A minibinder against a ribosomal-protein-L7p-serine acetyltransferase

A tryptophan, set in a strand amid several charged side chains, was the most distinctive residue of this site. The target was ribosomal-protein-L7p-serine acetyltransferase from Cyclobacteriaceae, possibly a single domain of it. All structures and effects on binding described here came from computation, not experiment.

Target sequence: MKIELDPDFCLHPLQPSYAKSLFGILTGHRSHFSRWLPFVNDLFSIEQTEKYIRESQLLWAAKRDFSFAILKNNRARGLISAKDLNWLEKSTELGYWLDPTLQNKGIMTNALNCLIEFLIREHGFRTFWIKCAQSNLSSQRVAIKAGFALMGVESREGRENAEIFHIYCREA

Starting binder sequence: ERARYYIIYLYRRDPRGRMVLVRAYFFRTRDRDIVDRFHDFSRGYWDRDGSREYDFRIVELPRA

In silico complex, binder last:
């Protein structure tokens, strides 16, 4: 299955064949991604990306997460996920990242809208959450453009260097 | 009517039974329902393994 965005882009469930592209983007822009995705600091082998993809397939089968590659002309250039699917409440948290060379073109906003429409239509989901670090203005801008509203903030336990996260919500 | 302030505290029970604060979520809203929806979503995540390790408290702050 896949979710069409436009002639050049679609969302496709993660599969092992995407590992090389995703690994290359993350490690090729390590300083950019490690600011928001701490695991990138410890990402040194394509096997780690392959393992993540296999785990995402298990989480999909268990109905815990639905993770997609963002494909440009059949090449994986980013990731968008519906995480921690709550089937009782019909709610989920969305997470995403995109190749920095493709930023600011409305691609991620379109991906969010299409994924949300898919979740509403196919699974009856009603409430969508995005959590972004306070300093991650780009991610917050995407959420706002995708119709999310700032509802609250999250403080994580820690004495120092704890970052405040903004909590965004969109309801069907 | 005007927005109210809410805090959701998330505690983890340590092996000795003590409650350790793990997260605090702060909301300013006219809609208590959004606070309850976030709480219910979060409970589903934190309780997913059935360990009963986590406890939530929701506090509405009084007007000063």
């Amino acid at each position: 299955m896949k979710i069409e965005l436009d002639p050049d882009f679609c969302l496709h469930p993660l599969q092992p064949s995407y590992a090389k592209s995703l690994f290359g983007i993350l490690t090729g822009h390590r300083s950019h991604f490690s600011r928001w995705l701490p695991f990138v600091n410890d990402l040194f082998s394509i096997e780690q990306t392959e393992k993540y993809i296999r785990e995402s397939q298990l989480l999909w089968a268990a109905k815990r997460d639905f993770s997609f590659a963002i494909l440009k002309n059949n090449r994986a250039r980013g990731l968008i996920s519906a995480k921690d699917l709550n089937w009782l409440e019909k709610s989920t948290e969305l997470g995403y990242w995109l190749d920095p060379t493709l930023q600011n073109k409305g691609i991620m906003t379109n991906a969010l809208n299409c994924l949300i429409e898919f979740l509403i239509r196919e699974h009856g989901f009603r409430t969508f959450w995005i959590k972004c670090a306070q300093s991650n203005l780009s991610s917050q801008r995407v959420a706002i453009k995708a119709g999310f509203a700032l509802m609250g903030v999250e403080s994580r336990e820690g004495r120092e260097n704890a970052e405040i996260f903004h909590i965004y919500c969109r309801e069907a | 009517e005007r927005a109210r302030y809410y805090i959701i505290y998330l505690y983890r029970r340590d092996p000795r039974g003590r409650m350790v604060l793990v997260r605090a979520y702060f909301f300013r809203t006219r809609d208590r329902d959004i606070v309850d929806r976030f709480h219910d979503f979060s409970r589903g995540y934190w309780d997913r393994d059935g360990s009963r390790e986590y406890d939530f408290r929701i506090v509405e702050l009084p007007r000063a």

The 64-residue binder met the target through its second strand, its first helix and the loop beyond that helix. Each mutant carried substitutions in the binder and was compared with the best design so far, initially the starting one.

1. Leu21Trp, Tyr25Arg and Phe26Asp altered the strand. Leu21 had grazed target Glu157, Tyr25 had rested on target Glu154, and Phe26 had packed against target Val153, their backbones hydrogen-bonded. The mutant was predicted to lower affinity greatly. No reliable pose emerged. Aspartate was a poor chemical match for a valine, but no single substitution could be blamed.

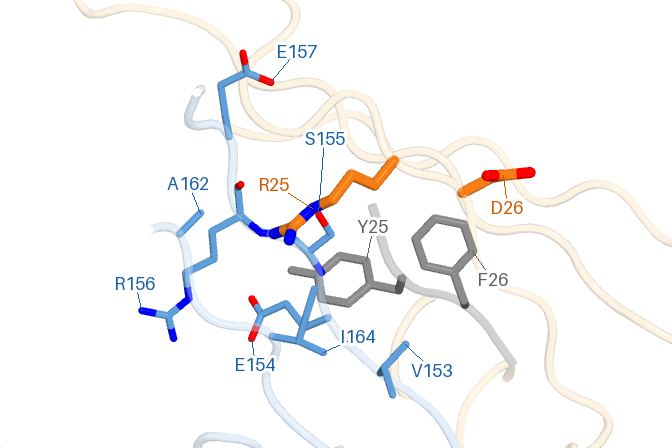
Tyr25Arg and Phe26Asp on the earlier pose near target Val153, Glu154 and Ser155, with old side chains gray, new ones orange and target residues blue. Each close-up shows one of several predicted models, with close polar atoms joined by dashes; only those that persist from model to model count as bonds in the text.

2. Val22Tyr, Phe26Tyr and Phe27Ser came together. Val22 and Phe26 had made backbone hydrogen bonds to target Glu157 and Val153, while Phe27 had covered target Met151 and Gly152. For this trio, the prediction was much looser binding. The complex could not be modelled confidently. Serine offered little to replace a phenyl ring, though its share of the loss was unknown.

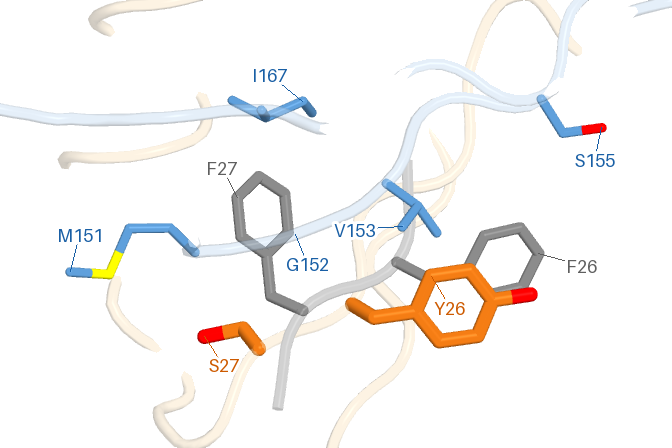
Phe26Tyr and Phe27Ser on the earlier pose near target Met151, Gly152 and Val153.

3. Val22Pro, Phe41Leu and Arg48Leu spanned strand, helix and loop. Val22 had paired with target Glu157, and Arg48 had leaned on target Arg64. Phe41 had touched target Asp84, Asn86, Ser91, Thr92, Glu93 and Trp129. Set against the starting design, this was a far weaker predicted binder. Its placement was uncertain. Proline lacks an amide hydrogen for strand pairing and leucine is smaller than phenylalanine, so either might have contributed.

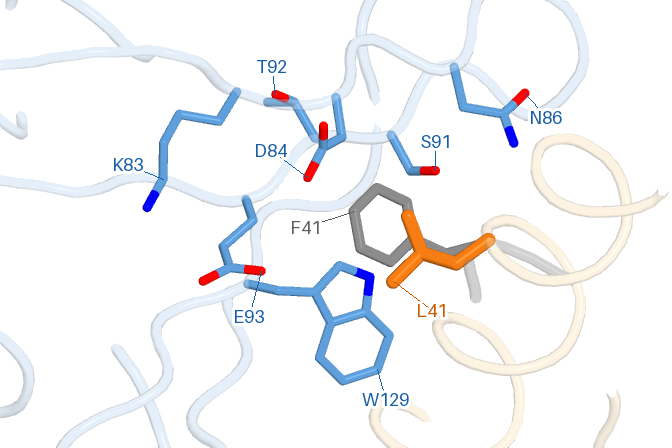
Phe41Leu on the earlier pose near target Asp84, Glu93 and Trp129.

4. Arg23Val, Ala24Leu and Phe27Met lay in the strand. Arg23 had formed a salt bridge with target Glu154 and packed beside Arg156, Ala24 had bonded to the target backbone at Ser155, and Phe27 had met target Met151 and Gly152. These substitutions were computed to reduce affinity sharply. No dependable pose remained. Losing a charge pair and a ring together might have been too costly.

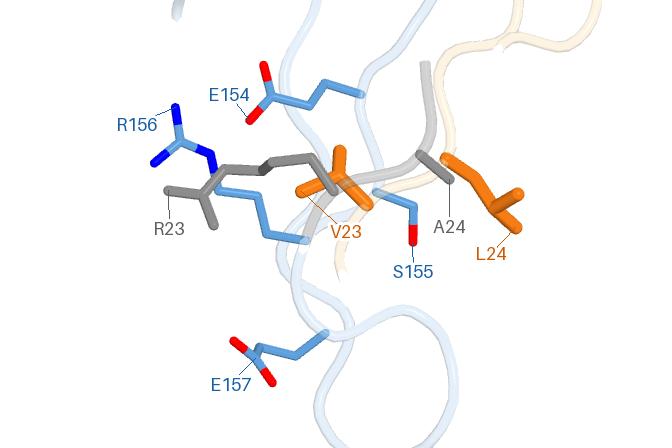
Arg23Val and Ala24Leu near target Glu154, Ser155 and Arg156.

5. Arg23Tyr, Phe27Tyr and Phe41Tyr introduced three tyrosines. The old residues had contacted, respectively, target Glu154 and Arg156, Met151 and Gly152, and the patch around Trp129. Here the modelled binding was far looser. The binder found no convincing placement. Position 23 had lost its charge, and the hydroxyls added at 27 and 41 may have lacked room or partners.

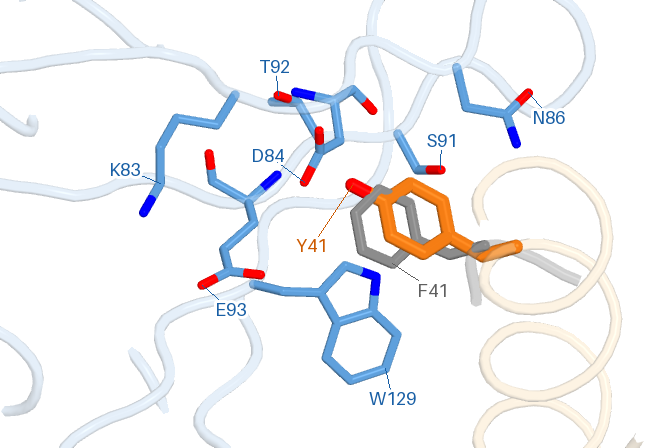
Phe41Tyr on the earlier pose near target Ser91, Glu93 and Trp129.

6. Tyr45Lys replaced a helix residue that had packed on target Asp84. Compared with the starting design, the mutant was a much stronger predicted binder. Lys45 kept that packing and formed salt bridges with target Asp84 and Glu93. Pairing with two carboxylates apparently outweighed the nearby positive charge of target Lys131 and a lost contact between binder Phe41 and target Asn86. This became the best design so far.

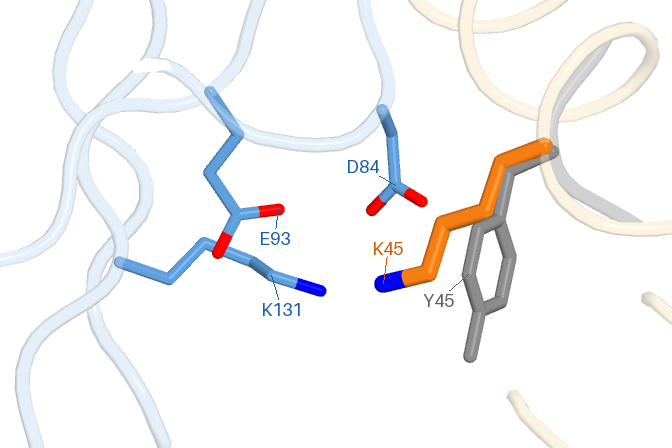
Tyr45Lys near target Asp84, Glu93 and Lys131.

7. Arg48Leu changed the loop residue that had touched target Arg64 despite their like charges. The substitution was predicted to lower affinity. Leu48 still packed on Arg64, with the apparent repulsion gone, so the contacts did not explain the loss. Arginine stayed.

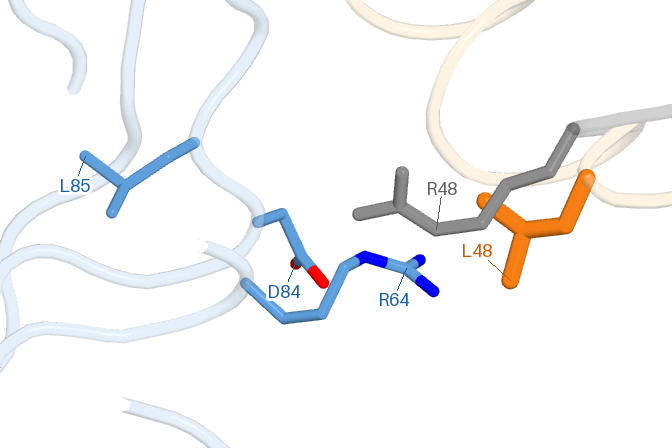
Arg48Leu near target Arg64, Asp84 and Leu85.

8. Phe27Thr replaced the strand's ring over target Met151 and Gly152. With this substitution alone, the expected binding was far looser. No trustworthy pose was obtained. Glycine, having no side chain, leaves backbone exposed for a flat ring to cover, and a short, polar threonine probably could not do so.

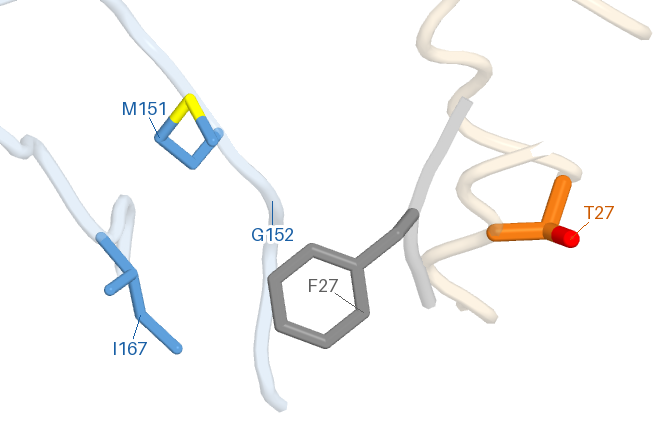
Phe27Thr near target Met151, Gly152 and Ile167.

9. Leu21Met, Phe38Leu and Lys45Glu were combined. Leu21 had by then packed on target Glu157, helix residue Phe38 had lain against target Trp129 and Ile167, and Lys45 had bridged target Asp84 and Glu93. Beside the best design so far, this was a far weaker modelled binder. Its pose was unresolved. Glutamate would have faced two like charges, a plausible cost, although it was not tested alone.

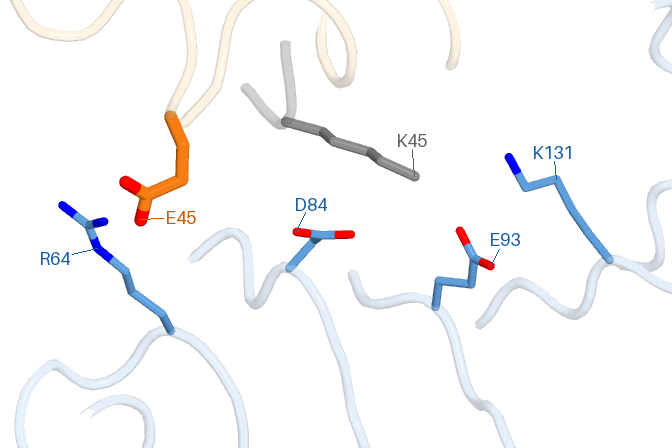
Lys45Glu on the earlier pose near target Asp84, Glu93 and Lys131.

10. Tyr25His exchanged the strand's ring on target Glu154 for a smaller one. The mutant was predicted to preserve affinity. His25 packed on and hydrogen-bonded to Glu154, and both it and binder Phe27 reached target Ile167. Either polar ring seemed acceptable here, but the extra contacts brought no clear gain, and tyrosine was retained.

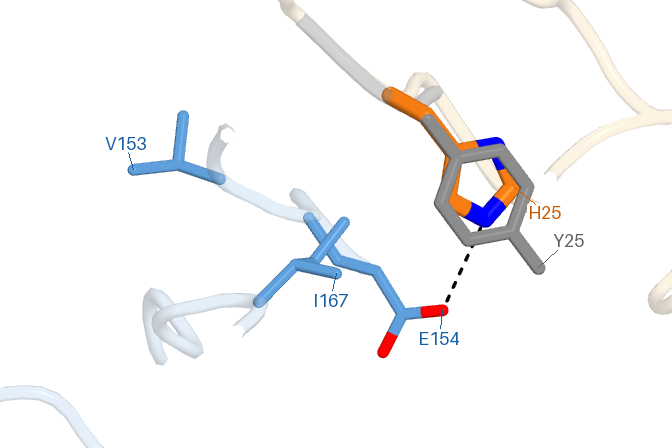
Tyr25His near target Val153, Glu154 and Ile167.

11. Ala24Met, Ile34Val and Phe38Leu enlarged one strand residue and trimmed two helix residues. Ala24 had paired with target Ser155, Ile34 had packed on target Trp129, Met151 and Cys169, and Phe38 on Trp129 and Ile167. For this combination, the computed binding was much looser. No arrangement was well supported. Two smaller side chains may have left the hydrophobic surface around Trp129 underfilled.

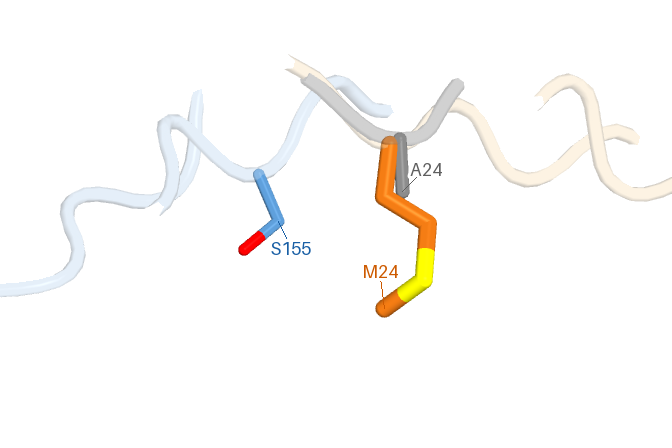
Ala24Met near target Ser155.

12. Arg23Gln, Phe26Tyr and Phe27Lys returned to the strand, at residues that had touched target Glu154 and Arg156, Val153, and Met151 and Gly152, respectively. Relative to the best design so far, the mutant was a far weaker predicted binder. It could not be placed with confidence. Removal of the Phe27 ring was a likely contributor, given the threonine result.

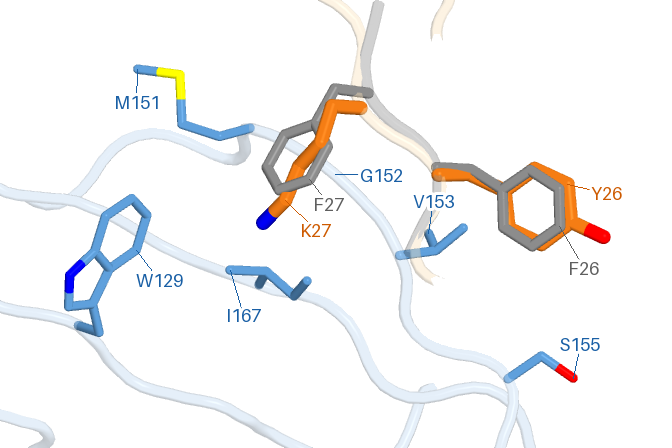
Phe26Tyr and Phe27Lys on the earlier pose near target Met151, Gly152 and Val153.

13. Leu21Val, Arg23Gln and Ile34Ala shortened three side chains. Leu21 had rested on target Glu157, Arg23 had bridged to target Glu154, and Ile34 had contacted target Trp129, Met151 and Cys169. The set was computed to lower affinity greatly. Val21 only brushed Glu157, and Ala34 scarcely reached Trp129 and Met151. Gln23 kept its packing but traded the salt bridge for a hydrogen bond to target Arg156. A new salt bridge from binder Asp49 to target Arg64 apparently could not offset these losses.

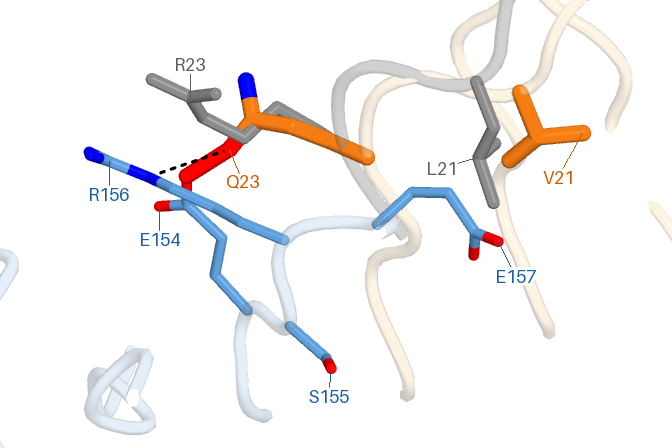
Arg23Gln and Leu21Val near target Glu154, Arg156 and Glu157.

14. Phe38Ile altered the helix where it had packed on target Trp129 and Ile167. In this case, far looser binding was predicted. No credible pose survived. Hydrophobicity alone seemed insufficient: the site probably needed the ring's reach and flat face, consistent with both mutants containing Phe38Leu.

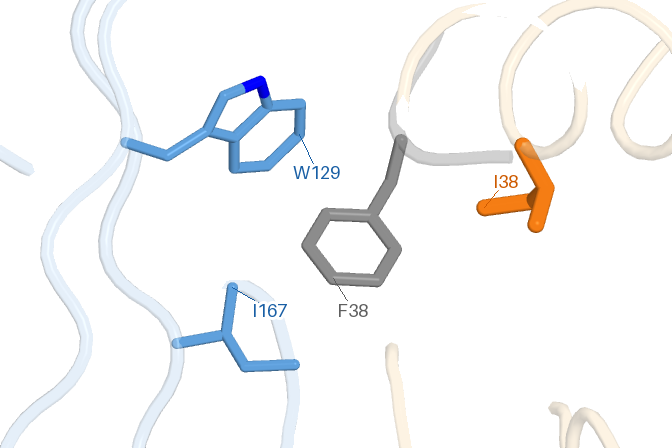
Phe38Ile on the earlier pose near target Trp129 and Ile167.

15. Arg37Trp replaced a helix residue that had formed a salt bridge with target Glu171. Against the best design so far, this was a much weaker computed binder. Trp37 merely packed on Glu171. Binder Ile34 lost touch with target Cys169, and binder Arg23 came near the like charge of target Arg159. Neutral bulk seemed a poor exchange for a charge pair.

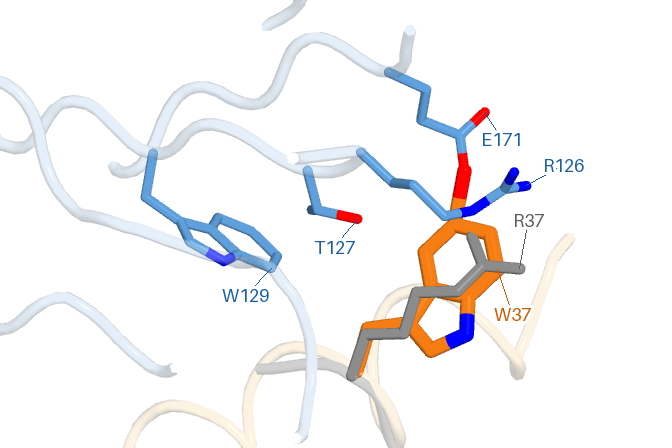
Arg37Trp near target Arg126, Trp129 and Glu171.

16. Ala24Pro changed a strand residue whose backbone had hydrogen-bonded to target Ser155. The substitution was predicted to cut affinity steeply. Pro24 touched Ser155 without that bond, and binder Leu21 and Val22 lost their packing and backbone bond, respectively, with target Glu157. Unable to donate a backbone hydrogen bond, proline probably loosened that end of the paired strands.

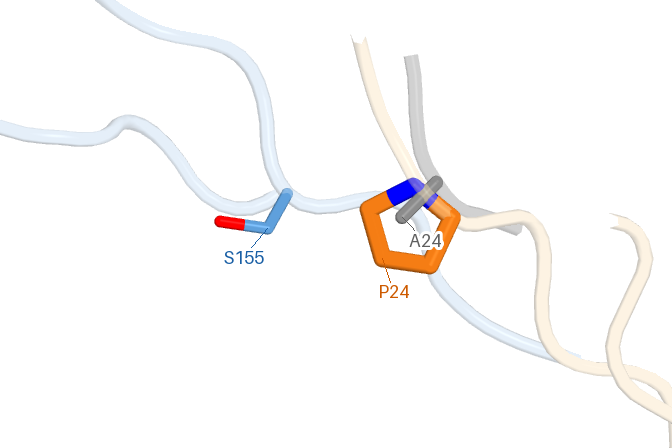
Ala24Pro near target Ser155.

17. Tyr25Phe, Phe26Asn and Arg48Phe replaced residues that had contacted target Glu154, Val153 and Arg64, respectively. For these three, the modelled binding was looser. The binder adopted a different pose, with Phe25 on target Asp84, Asn26 on target Trp129, and Phe48 lacking a steady partner. The backbone bond from position 26 to Val153 was gone, suggesting disrupted strand pairing, but the responsible substitution was unclear.

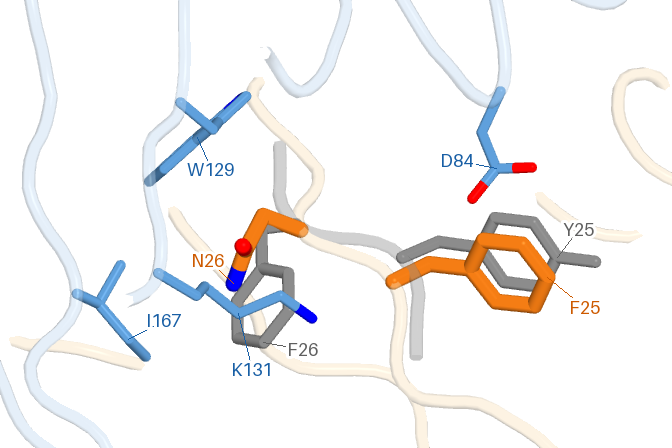
Phe26Asn and Tyr25Phe near target Asp84 and Trp129, with the earlier binder overlaid on the mutant's pose.

18. Phe26Tyr, Arg37Lys and Asp40Arg involved strand and helix. Phe26 had paired with and packed on target Val153, Arg37 had bridged to target Glu171, and Asp40 had pressed against the like charge of target Glu89. Set against the best design so far, the mutant was a stronger predicted binder. Tyr26 and Lys37 preserved their predecessors' contacts, while Arg40 formed a salt bridge with Glu89. Turning repulsion into attraction was a plausible explanation, though no mutant isolated it. All three substitutions were carried forward.

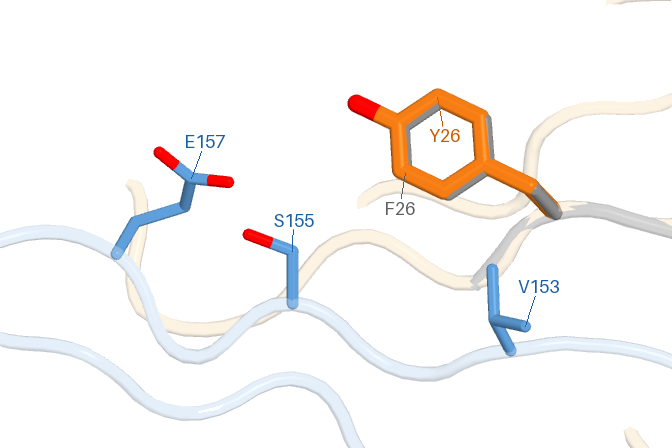
Phe26Tyr near target Val153, Ser155 and Glu157.

19. Leu21Met, Ala24Met and Phe27Val altered strand residues that had met target Glu157, Ser155, and Met151 and Gly152, respectively. The mutant was predicted to lower affinity greatly. Its pose was unreliable. Valine resembled the earlier threonine in shape and may likewise have covered too little, although the methionines could also have contributed.

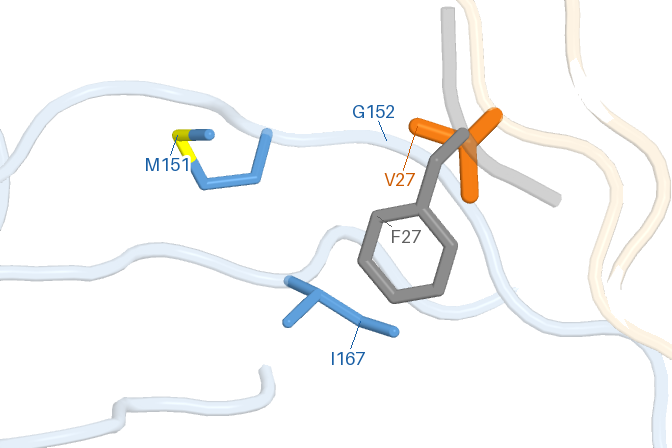
Phe27Val near target Met151, Gly152 and Ile167.

The best design overall was mutant 18, carrying Phe26Tyr, Arg37Lys, Asp40Arg and Tyr45Lys. Its interface was modelled confidently, and its predicted binding was far better than that of the start.

Final binder sequence: ERARYYIIYLYRRDPRGRMVLVRAYYFRTRDRDIVDKFHRFSRGKWDRDGSREYDFRIVELPRA

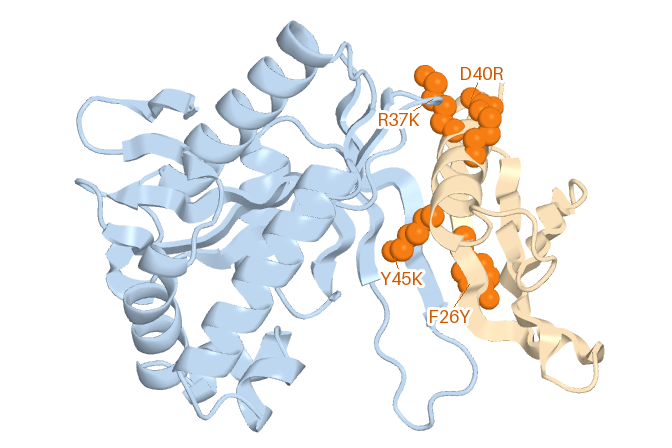
The final complex, with the target pale blue, the binder pale orange and side chains that differed from the start as orange spheres.

The predictions favored a binder strand paired through positions 22, 24 and 26 with the target backbone at Glu157, Ser155 and Val153. Binder position 25 accepted tyrosine or histidine, and 26 phenylalanine or tyrosine. Phenylalanine was favored at 27, over target Met151 and Gly152, and at 38, against target Trp129 and Ile167. Binder Ile34 and Phe41 completed the packing around Trp129, though neither was varied alone.

Around this core, the predictions favored positive binder side chains facing target carboxylates. The clearest case was Lys45 beside Asp84 and Glu93, followed by arginine or lysine at 37 beside Glu171. Arg40 by Glu89 and Arg23 by Glu154 fitted the pattern on less direct evidence. The changes to avoid, by these predictions, were proline in the paired strand, smaller side chains in the hydrophobic core, loss of those salt bridges, and replacing binder Arg48 with a hydrophobic residue merely because it sat near another arginine.